# Reading a nanobody interface on UPF0311 protein ASE78_17960

An arginine on one of the target's strands forms hydrogen bonds with all three binding loops of the starting nanobody. The target is the bacterial UPF0311 protein ASE78_17960, and the binder is a 120-residue VHH. All structures and binding outcomes here come from computation, not measurement.

Target sequence: MSALTLASLPAPLRSIATQPLFAMRFDVRGPENVGATPGADRRIGVITGGRFEGERLRGEVLDGGSDWQSVRRDGSWTLDVRVVLRTDDGALIGMTYGGVRRGPPEILAALARGEDVDPASYYFRSNPVFETASEKYAWLNGILAIGTGHRFPDGPLYSIFEVL

Starting nanobody: QVQLQESGGGLVQAGGSLRLSCAASGSSISSNDVGWYRQAPGKQRELLASISSVGVIYYADSVKDRFTISRDNAKNTVYLQINSLKPEDTAVYYCNSALFWNLGPVENYWGQGTQVTVSS

Structure prediction before any mutation:
């Protein structure tokens, strides 16, 4: 190889594949507007429930989670979420993720007004990590995941993918 | 709850300027995104400019270079300086305030509007 490029790497290192894991939606209360602190402009969402649905697992989001959101100086947003999932067959799964949402100011203003916005017109991504003591779902402990989402007028819908 | 009151409109000659104010009461709007809109008779309300809680600013192409938005959080007020006014700028001008978040509904507060009339 004459240069270090992605194209010159062994084939498994040239791209990343994913497969669907589940869709997820929260029931929520808030925001609790902590406001502009020295470290962050903080808005906290309380997660009171919700659901997730996928081919390999499905169930509910338990009451008690939260999203410690911040807005950064460039107008982008970060997420900091911790929830517990319960599968239909009774397993408990801890799920934590960060995330980033950014886009053109006119698109963000339309979202704030509750208008129908093309999900492709802005960027909304997350990086879930899972933990569980369930033998059936133990494979979740050994994966990385990524998420996409769309901010509907009443909240986000996430589409979560396993990184292969 | 937030109440918004626009002021500073009026009758002005073409080429003139006005400074519109959006004064908020009831709660601080320092964490809110604030936008200025206008609506001419028979037309839909259009977004002219917005300023986020962190100072990120947007202008519509139709008013870029002529309008300037600013905020003064100590006075709980957002301003729109409107310069080089043309007869087609005649409209009712409104401000909107929203505390945006990612999880649930966003409550939007609107003022009652201030009339701007530009004579030729």
């Amino acid at each position: 190889m004459s240069a270090l490029t992605l194209a010159s790497l062994p084939a498994p290192l040239r791209s990343i594949a994913t497969q669907p894991l589940f869709a997820m939606r929260f029931d929520v209360r808030g925001p609790e507007n902590v406001g502009a602190t020295p470290g962050a402009d903080r808005r906290i969402g309380v997660i009171t429930g919700g659901r997730f649905e996928g081919e390999r697992l499905r169930g509910e989001v338990l009451d008690g989670g939260s999203d410690w959101q911040s807005v950064r100086r460039d107008g982008s947003w970060t997420l900091d979420v911790r929830v517990v999932l319960r599968t239909d067959d009774g397993a408990l799964i801890g799920m934590t993720y960060g995330g980033v949402r950014r886009g053109p100011p006119e698109i963000l203003a339309a979202l704030a007004r509750g208008e129908d916005v093309d999900p492709a017109s802005y960027y909304f991504r997350s990086n879930p990590v899972f933990e569980t003591a369930s033998e059936k779902y133990a494979w979740l402990n050994g994966i990385l995941a990524i998420g996409t989402g769309h901010r509907f007028p009443d909240g986000p819908l996430y589409s979560i993918f396993e990184v292969l | 709850q937030v109440q918004l009151q626009e002021s500073g409109g009026g009758l002005v000659q073409a080429g003139g300027s006005l400074r519109l104010s959006c004064a908020a009461s009831g709660s601080s709007i320092s964490s809110n995104d604030v936008g200025w809109y206008r609506q001419a008779p028979g037309k839909q309300r259009e977004l002219l400019a917005s300023i986020s809680s962190v100072g990120v600013i947007y202008y519509a192409d139709s008013v870029k270079d002529r309008f300037t938005i600013s905020r003064d959080n100590a006075k709980n007020t957002v301003y729109l300086q409107i310069n080089s006014l043309k007869p087609e700028d005649t409209a009712v001008y409104y401000c909107n305030s929203a505390l945006f978040w990612n999880l649930g509904p966003v409550e939007n507060y609107w003022g009652q509007g201030t009339q701007v009339t530009v004579s030729s």

Numbering runs sequentially along each chain, without an antibody scheme, and that arginine is the target's R43. Mutations are always in the binder. Each candidate is built on and compared with the reference, the best design so far.

## L103F

L103, in CDR3, packs against the target's F26, V28, G45, D67 and P156. Does L103F retain less affinity than the reference?

Yes, it is predicted to retain less. Phenylalanine trades target G45 for I47, and a backbone hydrogen bond to target R151 shifts from binder residue 102 to 103. The larger ring may nudge the loop out of place.

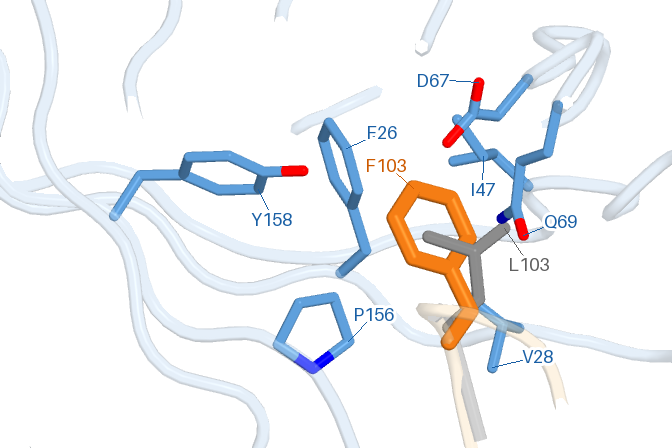
L103F near target F26, V28 and I47, with the old side chain gray, the new one orange and target residues blue. Each close-up shows one of several predicted models, with close polar atoms joined by dashes; a bond that most other predictions lack is treated as absent in the text.

## V54I

V54, in CDR2, rests on the target's V71, R72 and R73. How would V54I change engagement?

It weakens modelled engagement. Isoleucine touches only R73, and the binder's S53 and Y37 lose their hydrogen bonds to target R43 and R113. The extra carbon probably displaces CDR2.

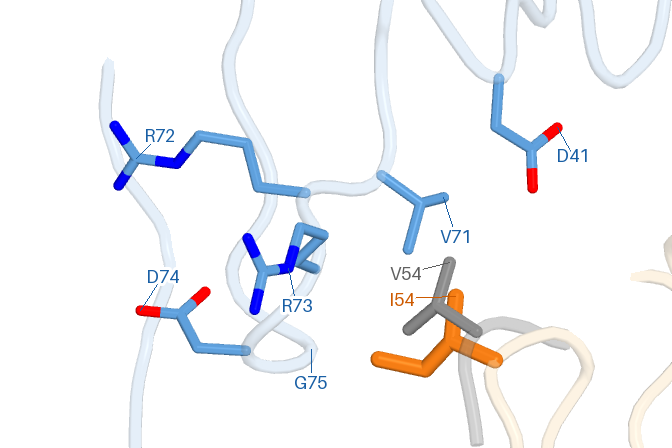
V54I beside target V71, R72 and R73.

## L103R

L103 lies among largely nonpolar target residues, including F26, V28 and P156. Does L103R hold on more tightly?

Seemingly not; its predicted grip loosens greatly. No reliable pose emerges, so its contacts are unknown. A long, charged side chain is plausibly hard to bury here.

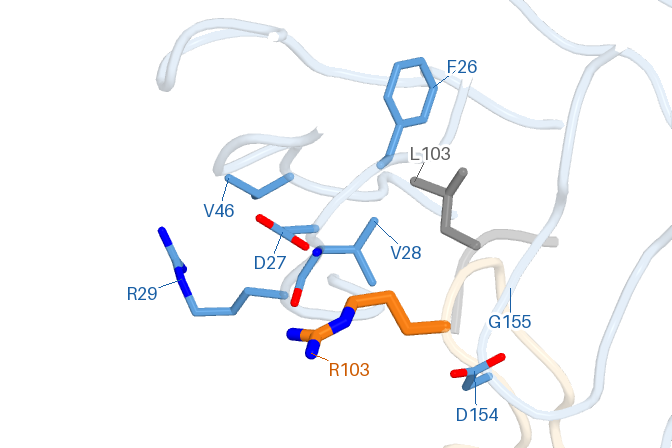
L103R laid onto the earlier design's pose, near target F26, V28 and R29.

## G104P

The backbone of G104, in CDR3, hydrogen-bonds to the target's R151. Does G104P give up affinity?

Yes, a great deal in the prediction, and its placement is uncertain. Proline restricts backbone angles and has no amide hydrogen, so it may forbid a turn that glycine allows.

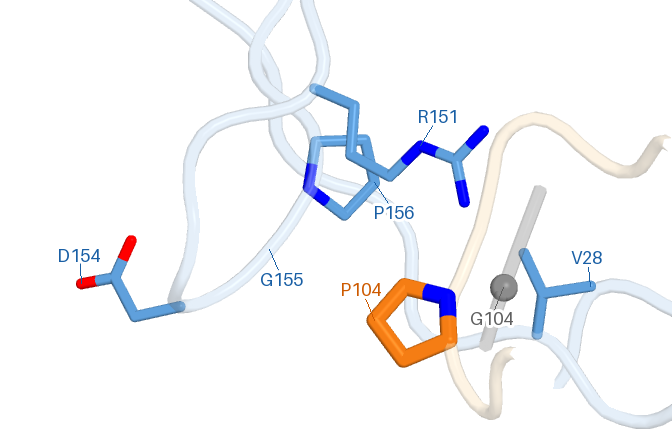
G104P near target R151, D154 and G155.

## P105A

The binder's P105, in CDR3, leans on the target's D154. What would P105A do to engagement?

It weakens computed engagement. Alanine touches target A112 instead, while the binder's W101 slides off target R29 and G30 toward R43, I44 and D67. Proline's rigidity likely helps position the loop.

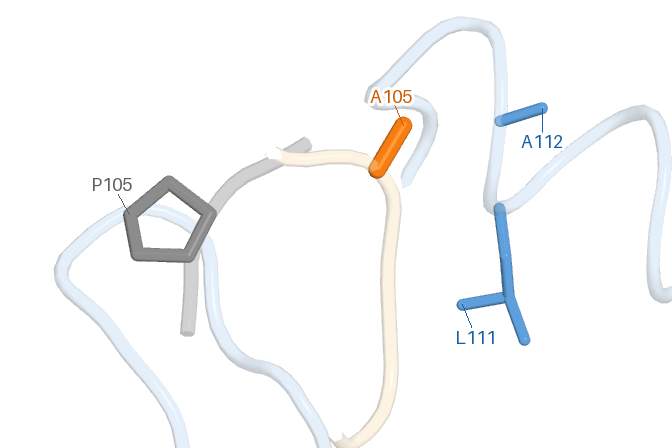
P105A near target L111 and A112, with the old binder laid onto the new pose.

## S50L

S50, in CDR2, has no lasting contact with the target. Does S50L grip more tightly?

Seemingly yes: predicted binding improves, and this candidate becomes the reference. Leucine reaches the target's helical P105 and A109. Covering that nonpolar patch apparently outweighs the loss of a backbone hydrogen bond between binder N102 and target R151.

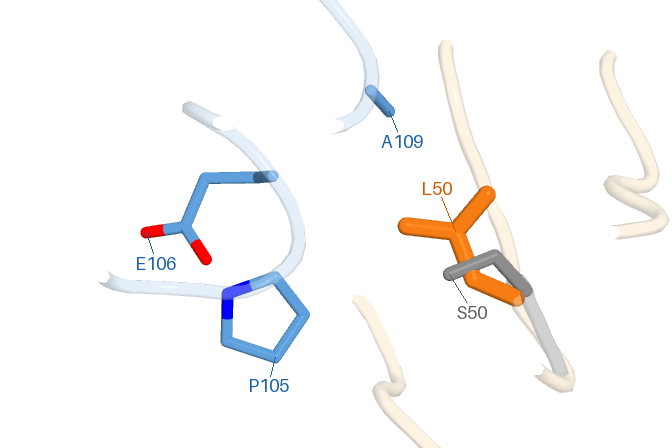
S50L facing target P105, E106 and A109.

## F100A+E107Y

Both positions are in CDR3. F100 packs against the target's W77, R101, L111, A112 and R151 and bonds to R43 through its backbone, while E107 has no steady partner. Does F100A+E107Y retain less affinity?

No, it is predicted to hold more, and both mutations carry forward. Alanine keeps the R43 bond and W77 contact. Tyrosine hydrogen-bonds to the backbone of target G30 and lies against P31. Binder D33, V56 and N96 also gain contacts with the target's helical residues. Less crowding, the new tyrosine anchor or both could be responsible.

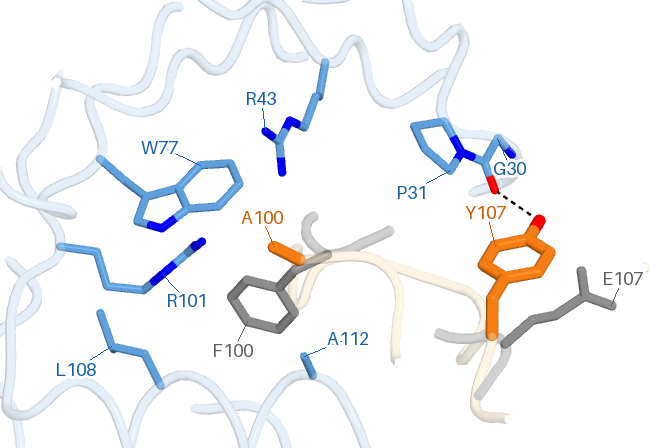
F100A+E107Y with target G30, P31, R43 and W77.

## V54T+Y58N

In CDR2, V54 now touches the target's V71, and Y58 its E106. How would V54T+Y58N alter engagement?

It weakens predicted engagement. Threonine still meets V71, but asparagine only grazes target P105 and E106. Losing the aromatic ring may matter, as may added polarity beside V71; the pair cannot separate them.

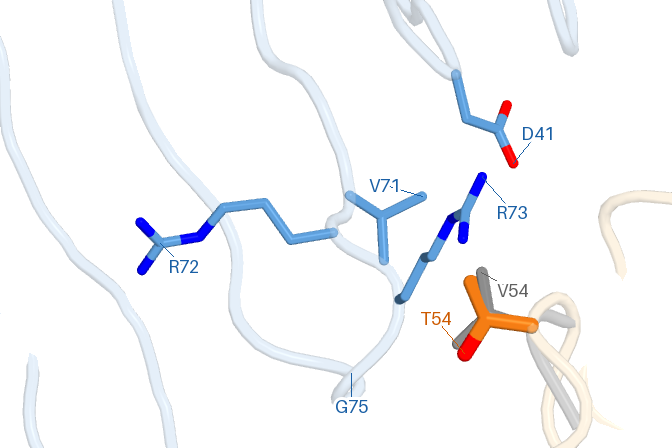
V54T, from V54T+Y58N, near target V71, R72 and R73.

## A100V+L103P

In CDR3, A100 touches target W77 and bonds to R43, while L103 contacts target V28, D67 and P156. Does A100V+L103P hold on more tightly?

Seemingly not; its modelled grip loosens sharply. Valine adds contact with target A112 but loses the R43 bond, and proline sits against target V28 and Q69. Branching at 100 or stiffness at 103 could distort the loop.

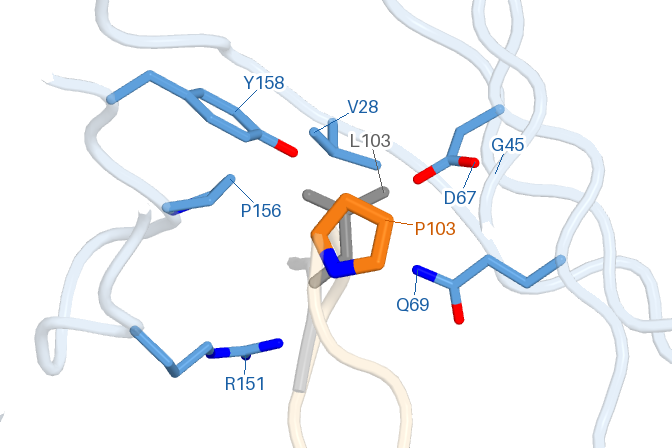
L103P, from A100V+L103P, among target V28, Q69 and R151.

## L103G

The reference's L103 still packs against target V28, D67 and P156. Does L103G retain less affinity?

No, it is expected to hold more, and it becomes the reference. The backbones of binder G103 and W101 bond to target R151, which G104 releases, and binder N102 gains a backbone bond to target Q69. With phenylalanine, arginine and the proline-containing pair all faring worse, room and flexibility seem to matter more here than side-chain packing.

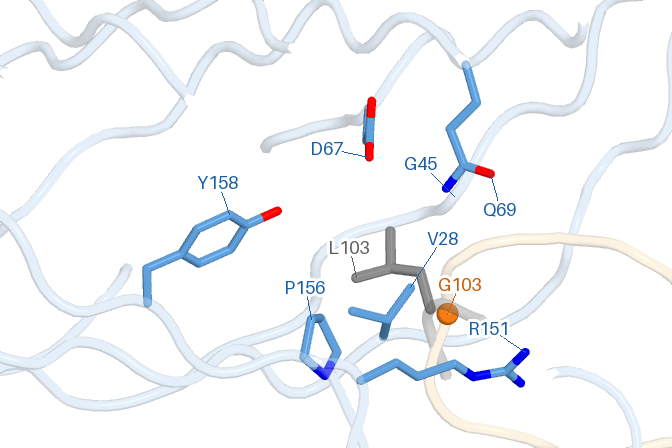
L103G near target D67, Q69 and R151.

## L99I

L99, in CDR3, rests on the target's P31. How would L99I affect engagement?

It weakens computed engagement. Isoleucine keeps the P31 contact, but binder N102 swaps its hydrogen bond with target R101 for one with Y158, and binder P105 leaves target R29. Branching nearer the backbone may shift the loop.

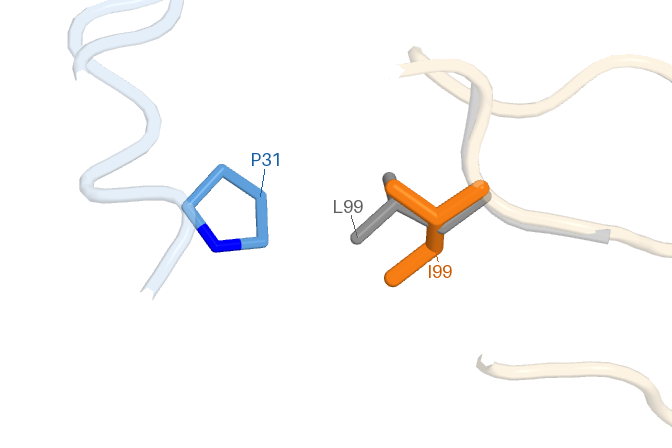
L99I against target P31.

## L99W

Target P31 remains the partner of the binder's L99. Does L99W hold on more tightly?

Seemingly not; its predicted grip loosens. Tryptophan touches target N33 as well as P31, yet binder P105 again leaves target R29. Leucine's shape may suit the loop better than either replacement.

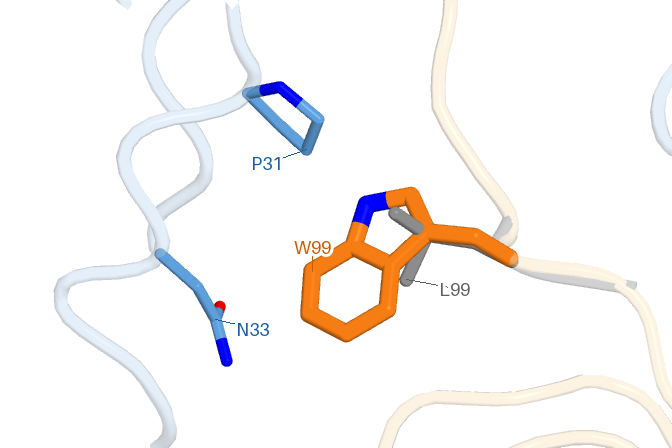
L99W beside target P31 and N33.

## N102G

N102, in CDR3, hydrogen-bonds to target R101, packs against F124 and bonds to Q69 through its backbone. Does N102G retain less affinity?

No, it is predicted to retain about the same, and the reference stays. Glycine preserves the Q69 bond while dropping the other contacts. The backbone may be what counts here, or added flexibility may offset the loss.

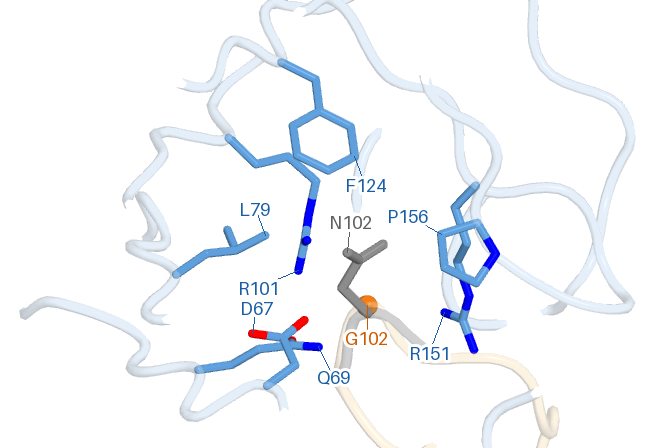
N102G near target Q69, R101 and F124.

## S31D+A98Y

S31, in CDR1, hydrogen-bonds to target N33 and, through its backbone, R43. A98, in CDR3, touches target A112 and R113. How would S31D+A98Y change engagement?

It weakens modelled engagement. Aspartate keeps both bonds and tyrosine additionally reaches target A109, but binder V56 and N96 lose touch with target P105 and R113. The ring may crowd the helix, though the new charge could also be costly.

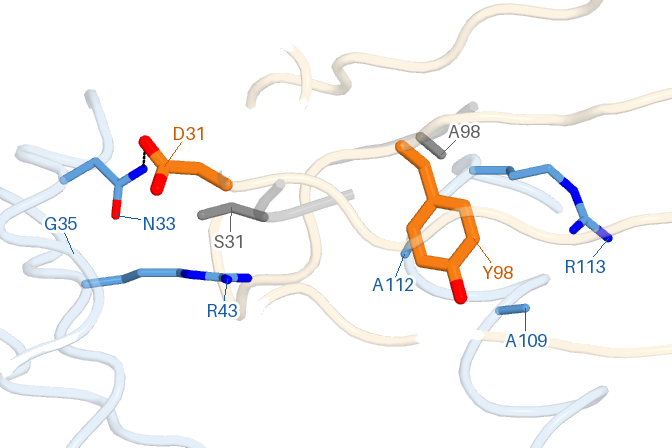
S31D+A98Y with target N33, R43, A109, A112 and R113.

## Y107T

Y107, in CDR3, lies against target G30 and hydrogen-bonds to its backbone. Does Y107T hold on more tightly?

Seemingly not; its computed grip loosens. Threonine finds no steady partner, probably because it is too short. This supports a role for the tyrosine, though it does not show what F100A contributes.

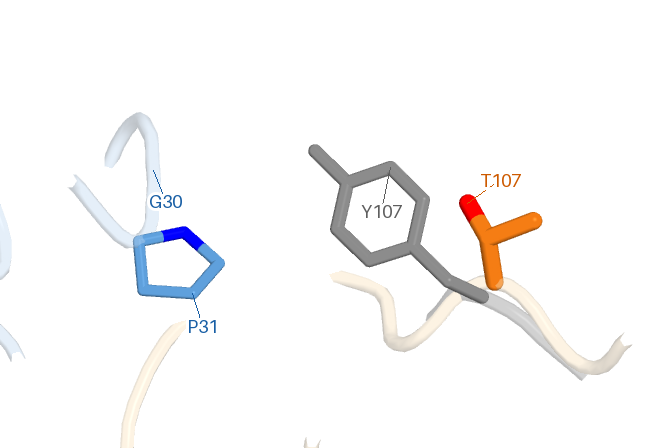
Y107T near target G30 and P31.

## What does this target want from a binder?

The best design carries S50L+F100A+L103G+E107Y. It is predicted to bind far better than the start, with a confidently modelled interface.

Final nanobody: QVQLQESGGGLVQAGGSLRLSCAASGSSISSNDVGWYRQAPGKQRELLALISSVGVIYYADSVKDRFTISRDNAKNTVYLQINSLKPEDTAVYYCNSALAWNGGPVYNYWGQGTQVTVSS

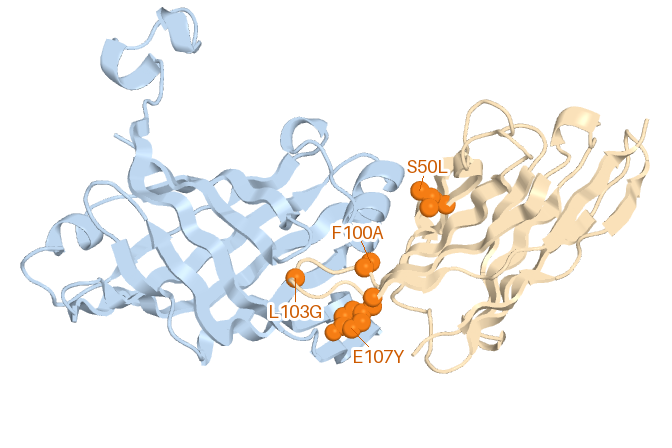
The final complex, with the target pale blue, the binder pale orange and side chains that differ from the start as orange spheres.

The predictions favor a CDR3 that brings its backbone close to the target's R43, Q69 and R151. That goes with glycine at binder positions 103 and 104, proline at 105 and, tentatively, alanine at 100. Position 102 accepts asparagine or glycine.

Larger binder side chains are favored where they reach a surface: L50 on the target's helix, L99 on target P31 and Y107 at target G30. Binder W101, never varied, covers target V28 through P31. Binder S31 and S53 hold target R43, while Y37 bonds to R113, and V54 and Y58 are best kept on this evidence.

The predictions disfavor bulk or positive charge at binder position 103, proline at 104, alanine at 105, isoleucine at 54 or 99, tryptophan at 99 and threonine at 107. They also disfavor V54T+Y58N, S31D+A98Y and especially A100V+L103P, each judged only as a pair.